Nanobody design against the ESX secretion-associated protein EspG

An arginine on a strand of the bacterial protein EspG stood out at this site, its positive charge set beside a patch of hydrophobic side chains. A 120-residue nanobody was modelled against this surface, with each step altering the best design so far, called the parent sequence. All structures and effects on binding described here were predicted by computer, and none was measured at the bench.

Target sequence: MRFALSRLEFDLCWEHLKLGEYPTILTISSHGATSDERRALLAGAWRGLAARGLVERSDLDPRLAGWLELLARPEREVDARLRLDDGPRIRAVAAARRGHAVLAMLTTETLVLQRIDESGLADAVVSLLPTHQTPRSRSISLLATDLEKAASVAGASASKMELALRDNGVPRPDAQKIASVLGGVTRMGQFGTAVRPLRNGSPGPRVRGPYAVSFYDTEEGRWQFTRRPSGDGRDWSTLSPADHQRLVHSVSELLSATG

Starting nanobody: QVQLQESGGGLVQAGGSLRLSCAASGSTRIANGLGWYRQAPGKQRELVAAIDNDGDTGYANSVKGRFTISRDNAANTVYLQMNSLKPEDTAVYYCNVKIQLMDGITLYYWGQGTQVTVSS

Co-folded model of the target and the binder:
Amino acid sequence: MRFALSRLEFDLCWEHLKLGEYPTILTISSHGATSDERRALLAGAWRGLAARGLVERSDLDPRLAGWLELLARPEREVDARLRLDDGPRIRAVAAARRGHAVLAMLTTETLVLQRIDESGLADAVVSLLPTHQTPRSRSISLLATDLEKAASVAGASASKMELALRDNGVPRPDAQKIASVLGGVTRMGQFGTAVRPLRNGSPGPRVRGPYAVSFYDTEEGRWQFTRRPSGDGRDWSTLSPADHQRLVHSVSELLSATG
Amino acid sequence: QVQLQESGGGLVQAGGSLRLSCAASGSTRIANGLGWYRQAPGKQRELVAAIDNDGDTGYANSVKGRFTISRDNAANTVYLQMNSLKPEDTAVYYCNVKIQLMDGITLYYWGQGTQVTVSS
């Protein structure tokens, strides 16, 4: 089962169901420059949904309504922001509540909704990535501030990045690899998590995961990138070769650590 | 690694037109934006025009209505159409690509620049 909505239809459905603020990952602009223009646009979109069999009298299709209601207040969610080189940017969320789960994919023109398994939230969003190879390389960890300082000095110059990293004490092979990877990114994205822990049997406030899992694709392959706080009170960045299974594991681990 | 090469500059009389081109080698599709900057002698470099991946454009007030930025993704090229040129437009024009990585690290790619001279 899959639904596809234009952004205008999504705007209409969210207002009709009185769901309040959008989840951050799914936020869109309101349609209509004036109240009259907005009413006309929404009326047209309503007729369009009715023609598609998604409206009966004054009610939306109950499956569509239920999935949008799930997206408004999920118990667990994995979100993704993707910049892929052969298509529009994608904002996605795999969300679960009470044994049900939905994947929502938002592009510049459409929202696509589909049912997924509640145990497969991480796999659902990671599966949106194109196939890519895994580099033969080791993981590299460094202080996040050392990386930020090097990047601010170097701009896009790989040689300046390498030198600045080495000035911060990063070994030359690591500095060379970091500079090569970051300067060669052709696709990238970031995965995050959130939960609403139960309070007295009801969902409580939304709590974000403690970090995010990023990926960078280069010609050499796919890299995972994380920035995590450590026991020393400082953030550490880690760049690792990654295949599908590694990314799913990392995102699942983040979800388990959330809340 | 993105390399940028500007072309199309030159000498033109006031009121004339020029079209600047910026050819990119390497991927620019993930960029936050592409743009043109200019720098006159003794002055700070300033933004002239920018275009994002959605095609939304922005212009400095001094060039609004006279300059148009565009891109050709198939040719991996960014253009600046400059009409109704004034002597104040005389500067070296630089192409720029900005890529903001997922954790806020920002990469700036610059071309070597192309001279535009507008005679009165």

Residues are numbered sequentially along each chain, without an antibody numbering scheme.

Step 1. The replacements were R29H in CDR1 and T106F in CDR3. Arg29 had rested against the target's Asp85, while Thr106 had no consistent partner. The pair was predicted to weaken binding and was dropped. His29 hydrogen-bonded to the target backbone at Leu84, Thr186 and Arg89, but Phe106 only grazed the target's Ala151, and the binder's Ile30 and Met102 lost some packing. The cost could not be assigned to either replacement alone.

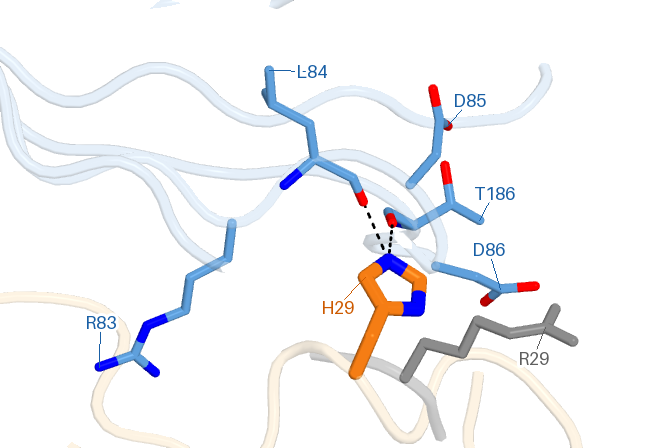
R29H, with the old side chain in gray, the new one in orange and target residues, including Leu84, Asp85 and Thr186, in blue. Each close-up shows one of several predicted models, with close polar atoms joined by dashes; the text follows the consensus of the predictions, so the two can differ.

Step 2. D54S in CDR2 was combined with L107P in CDR3. Asp54 had made no lasting contact, and Leu107 had lain against Ala156 in a target loop. The modelled interaction got much weaker, so the parent sequence stayed. No reliable pose emerged. Proline may have distorted CDR3 or removed useful packing, although D54S could also have contributed.

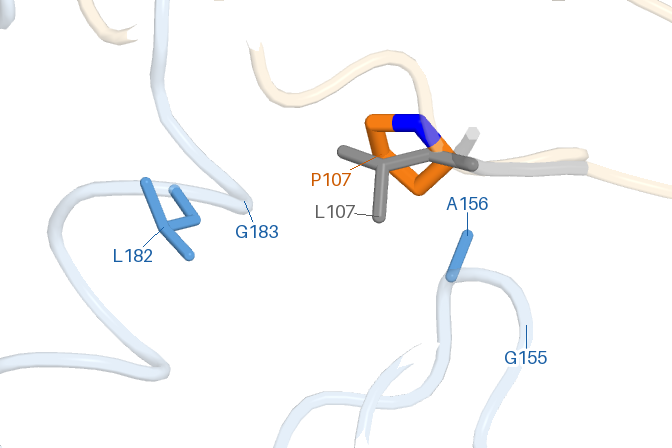
L107P overlaid on the parent pose, near the target's Gly155, Ala156 and Leu182.

Step 3. M102S and D103L changed adjacent CDR3 residues. Met102 had packed among the target's Arg83, Met188, Gln190 and Tyr216, and Asp103 had hydrogen-bonded to Gln190 and touched Phe225. Together they were predicted to impair binding severely and were discarded. The nanobody could no longer be placed with confidence, perhaps because packing and a side-chain hydrogen bond were removed at once.

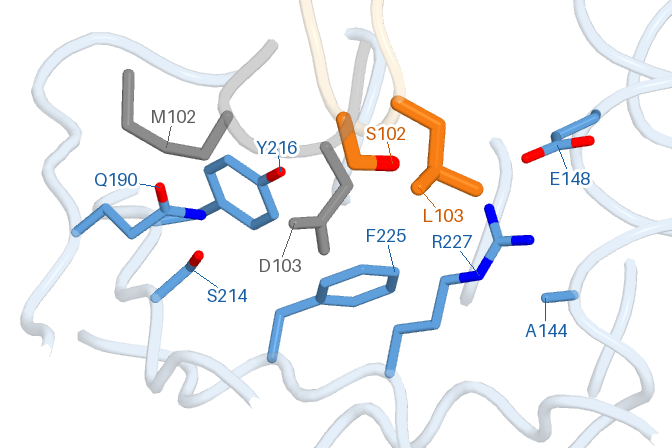
M102S and D103L overlaid on the parent pose, with the target's Gln190, Tyr216 and Phe225.

Step 4. L107E put a negative charge in place of the leucine that met the target's Ala156. This was predicted to weaken binding greatly, and leucine was kept. The complex had no dependable pose. A carboxylate is costly to shield from water and would probably have found little compensation beside an alanine.

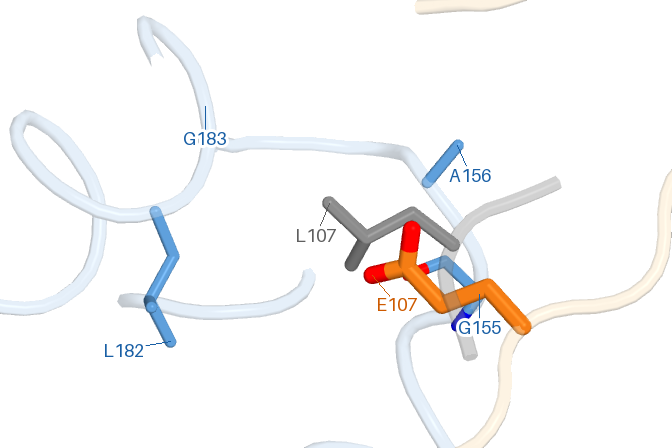
L107E beside the target's Gly155, Ala156, Leu182 and Gly183.

Step 5. Q100D altered a CDR3 residue that had reached the target's Arg83 through a backbone hydrogen bond. Predicted binding was essentially unchanged, and the parent sequence stood. Asp100 made the same bond, and the binder's Asp103 gained one to the target's Ser214. The new charge formed no salt bridge, which suggested that this side chain had little part in the interface.

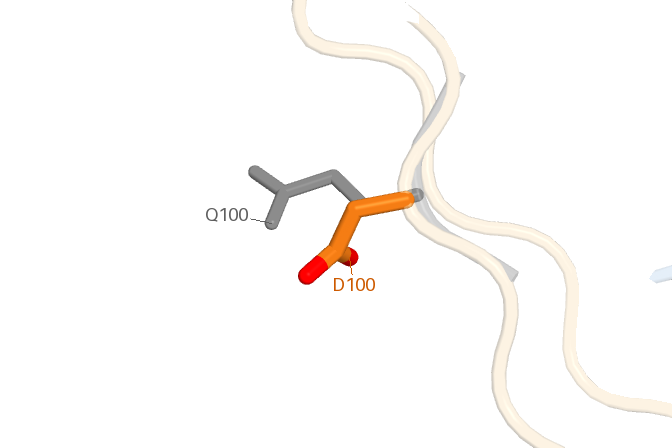
Q100D, with no target residue near enough to be drawn.

Step 6. CDR1 received S27R and N32L. Ser27 had lacked a stable contact, whereas Asn32 had hydrogen-bonded to the target's Arg83. The modelled interaction became far weaker, and neither replacement was retained. Arg27 formed a salt bridge with the target's Glu219 and lay along Gly184 to Thr186. However, Leu32 scarcely reached Arg83, and the binder's Ala31 and Gln100 lost their backbone hydrogen bonds. Depriving Arg83 of a polar partner was a plausible cause, though the two replacements were not separated.

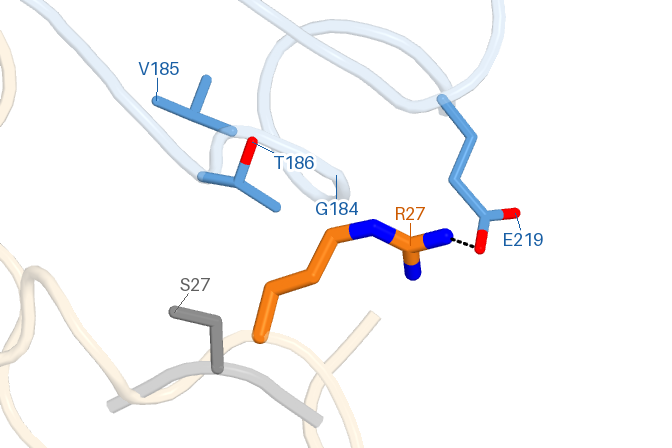
S27R with the target's Gly184, Val185, Thr186 and Glu219.

Step 7. L107G removed the side chain that had leaned on the target's Ala156. The replacement was predicted to impair binding heavily and was set aside. Again no trustworthy pose was found. With proline, glutamate and glycine all faring poorly here, the leucine's hydrophobic bulk seemed to matter, possibly for holding CDR3 in shape as well as for its modest target contact.

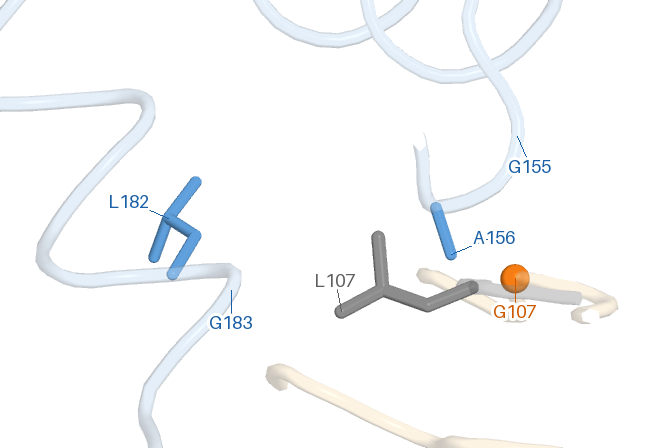
L107G overlaid on the parent pose, near the target's Gly155, Ala156 and Gly183.

Step 8. N32D exchanged the CDR1 amide that had hydrogen-bonded to the target's Arg83 for a carboxylate. It was predicted to improve binding, and the variant became the parent sequence. Asp32 formed a salt bridge with Arg83, and the binder's Leu101 added packing against the target's Val185, although Gln100 lost its backbone bond. Aspartate probably suited the spot because it kept asparagine's size while complementing the arginine's charge.

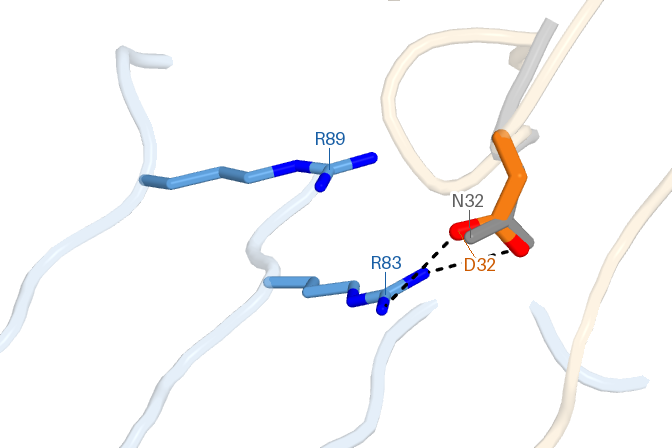
N32D with the target's Arg83 and Arg89.

Step 9. I105S and Y109K were made in CDR3. Ile105 had packed against the target's helical Leu147 and Ala151, while Tyr109 had touched Ala156 and hydrogen-bonded to the Gly183 backbone. The modelled interaction got weaker, leaving the parent sequence in place. The nanobody adopted a different pose, in which Ser105 hydrogen-bonded to the target's Arg227 and Lys109 had no regular partner. Losing two large packing side chains probably loosened the original arrangement.

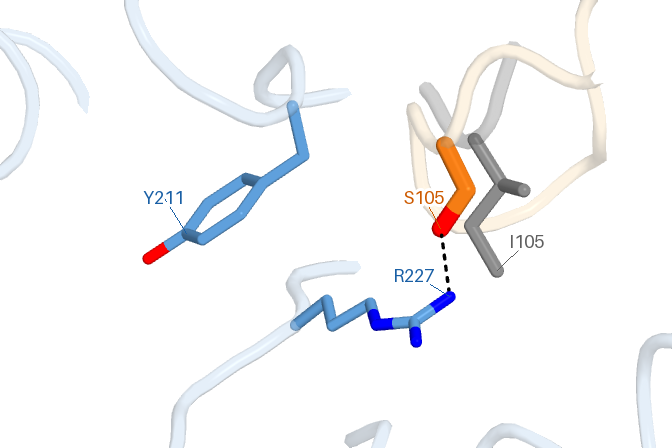
I105S near the target's Tyr211 and Arg227, with the parent nanobody overlaid on the variant's pose.

Step 10. R29H was paired with G104Y in CDR3. Arg29 had lain along the target loop from Asp85 to Gly87, and Gly104 had made no consistent contact. The combination was predicted to strengthen binding, and both replacements were carried forward. Tyr104 packed against the target's Leu147, Glu148 and Arg227. His29 made the same backbone bonds as in step 1, and the binder's Ser27 and Leu101 each gained a hydrogen bond, while Met102 gave up several contacts. A ring covering unused surface between helix and strand was an attractive explanation, but G104Y was never tested alone.

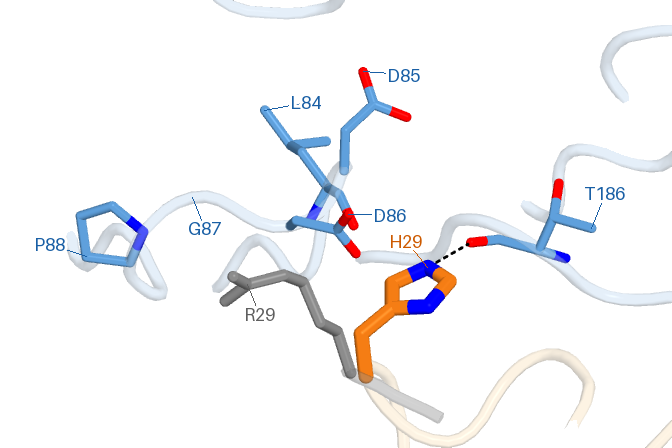
R29H with the target's Leu84, Asp85, Asp86, Gly87 and Thr186.

Step 11. N53Y in CDR2 accompanied M102A in CDR3. Asn53 had rested on the target's Arg89, and Met102 by now packed only against Tyr216 and Phe225. The modelled interaction got stronger, making this the new parent sequence. Tyr53 packed against Arg89 and hydrogen-bonded to its backbone. Ala102 hardly met the two aromatic rings, but the binder's Ile105 gained contacts with the target's Leu182 and Phe225. Tyrosine often lies well along arginine, and the smaller alanine may have let Ile105 settle in, though their separate effects were unknown.

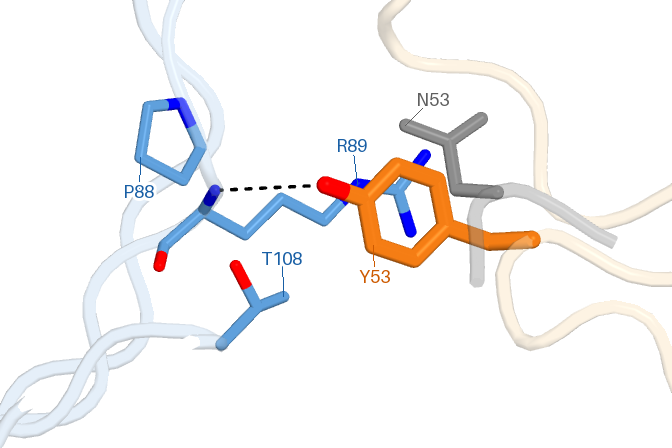
N53Y with the target's Pro88, Arg89 and Thr108.

Step 12. I30L in CDR1 was made with D56R in CDR2. Ile30 had packed against the target's Arg83, Val185 and Met188 and formed a backbone hydrogen bond to Arg83, while Asp56 had no steady partner. Binding was predicted to stay about level, so the parent sequence was retained. Leu30 preserved those contacts and added Thr186, and Arg56 remained unengaged. Either branched hydrophobic side chain apparently fitted at position 30.

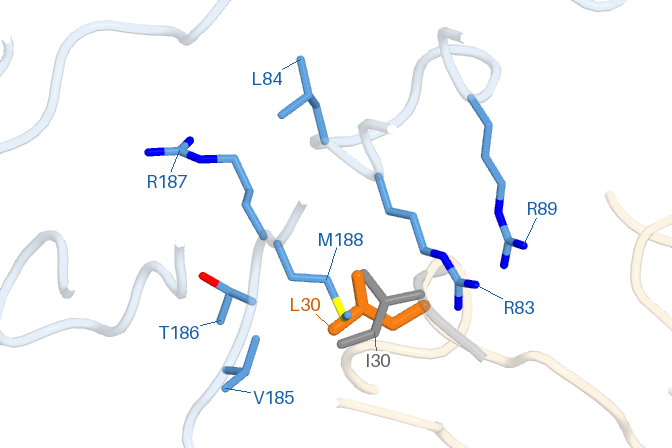
I30L among the target's Arg83, Val185, Thr186 and Met188.

Step 13. L101K changed the CDR3 leucine nestled among the target's Leu182, Val185, Met188 and Tyr216. It was predicted to weaken binding drastically and was not adopted. The model found no convincing pose. Lysine would have brought a charge into a hydrophobic pocket close to the target's positive Arg83, a likely reason for the loss.

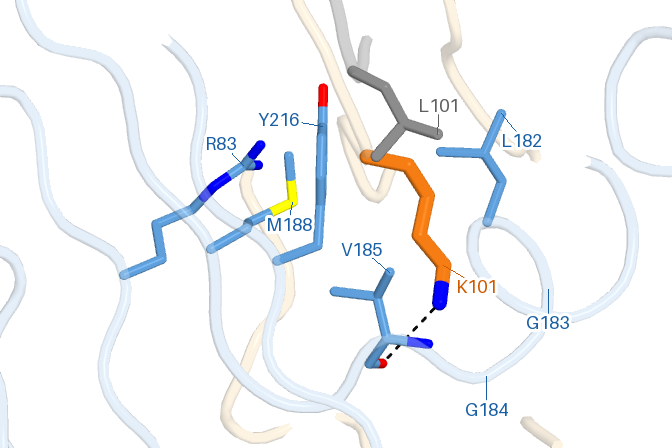
L101K with the target's Arg83, Leu182, Val185, Met188 and Tyr216.

Step 14. Y108D replaced a CDR3 tyrosine whose backbone had hydrogen-bonded to that of the target's Ala156. The modelled interaction barely changed, and the parent sequence was kept. Asp108 made the same bond, which presumably needed no particular side chain.

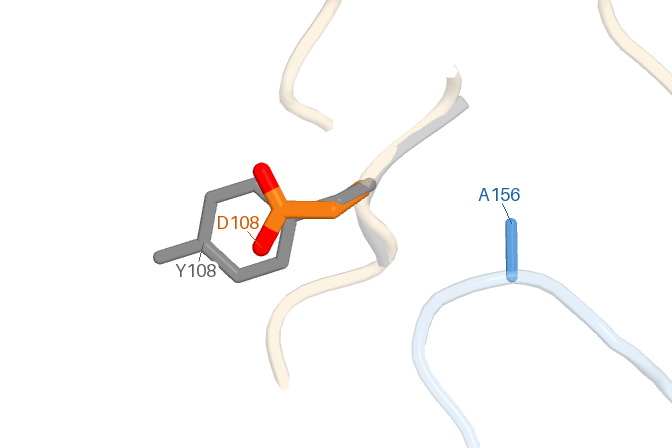
Y108D beside the target's Ala156.

Step 15. I30L and Y108D were combined, changing the residue packed against the target's Arg83, Val185 and Met188 and the one bonded to Ala156. Once more, no clear change in binding was predicted, and the parent sequence stayed. Leu30 behaved as in step 12, but Asp108 lost the backbone bond and only brushed the target's Gly155 and Ala156. The contacts did not explain why this cost so little.

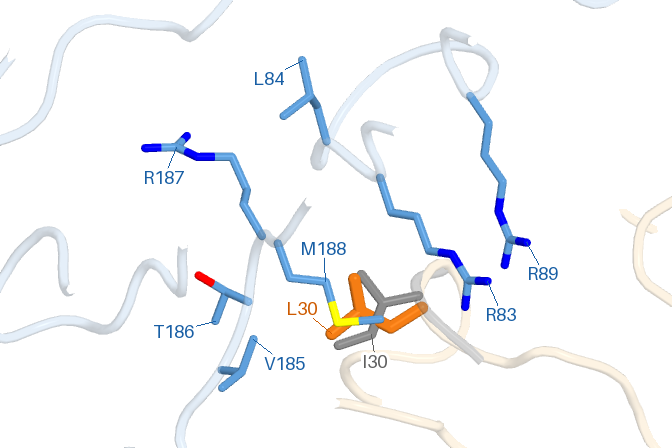
I30L with the target's Arg83, Val185, Thr186 and Met188.

The best design came from step 11 and carried R29H, N32D, N53Y, M102A and G104Y. It had a confidently modelled interface and was predicted to bind far more strongly than the starting nanobody.

Final nanobody: QVQLQESGGGLVQAGGSLRLSCAASGSTHIADGLGWYRQAPGKQRELVAAIDYDGDTGYANSVKGRFTISRDNAANTVYLQMNSLKPEDTAVYYCNVKIQLADYITLYYWGQGTQVTVSS

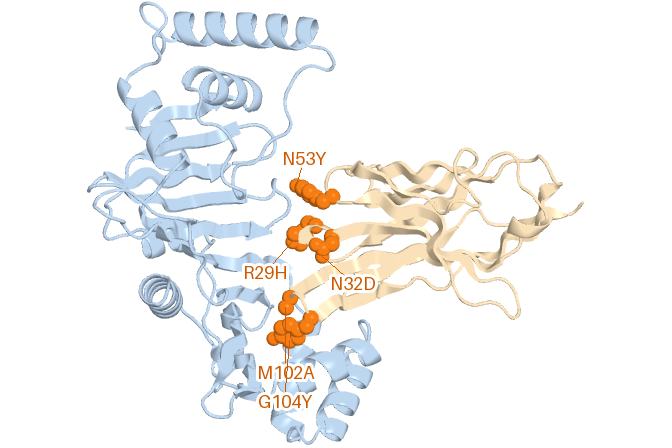
The final complex, with EspG in pale blue, the nanobody in pale orange and the side chains that differ from the start as orange spheres.

Overall, the predictions favored a short acidic side chain at binder position 32, facing the target's Arg83, and hydrophobic packing around it. That meant isoleucine or leucine at 30 against Val185 and Met188, and leucine at 101 in the pocket lined by Leu182, Val185, Met188 and Tyr216. They also favored keeping the binder's Leu107 against the target's Ala156 and, less certainly, Ile105 and Tyr109, which were only changed together.

At the edges of the site, the favored designs had tyrosine at 104 against the target's Leu147, Glu148, Phe225 and Arg227, tyrosine at 53 along Arg89, and histidine at 29 bonding to exposed backbone. Each arrived as part of a pair, so its own contribution remained uncertain. Positions 100 and 108 tolerated aspartate, and alanine sufficed at 102 alongside Tyr53 and Tyr104.

The clearest things to avoid were lysine at 101 and glutamate or glycine at 107. Paired replacements also argued against proline at 107, leucine at 32, and removing Met102 and Asp103 together. A new salt bridge or hydrogen bond elsewhere did not rescue predicted binding when these central contacts were lost.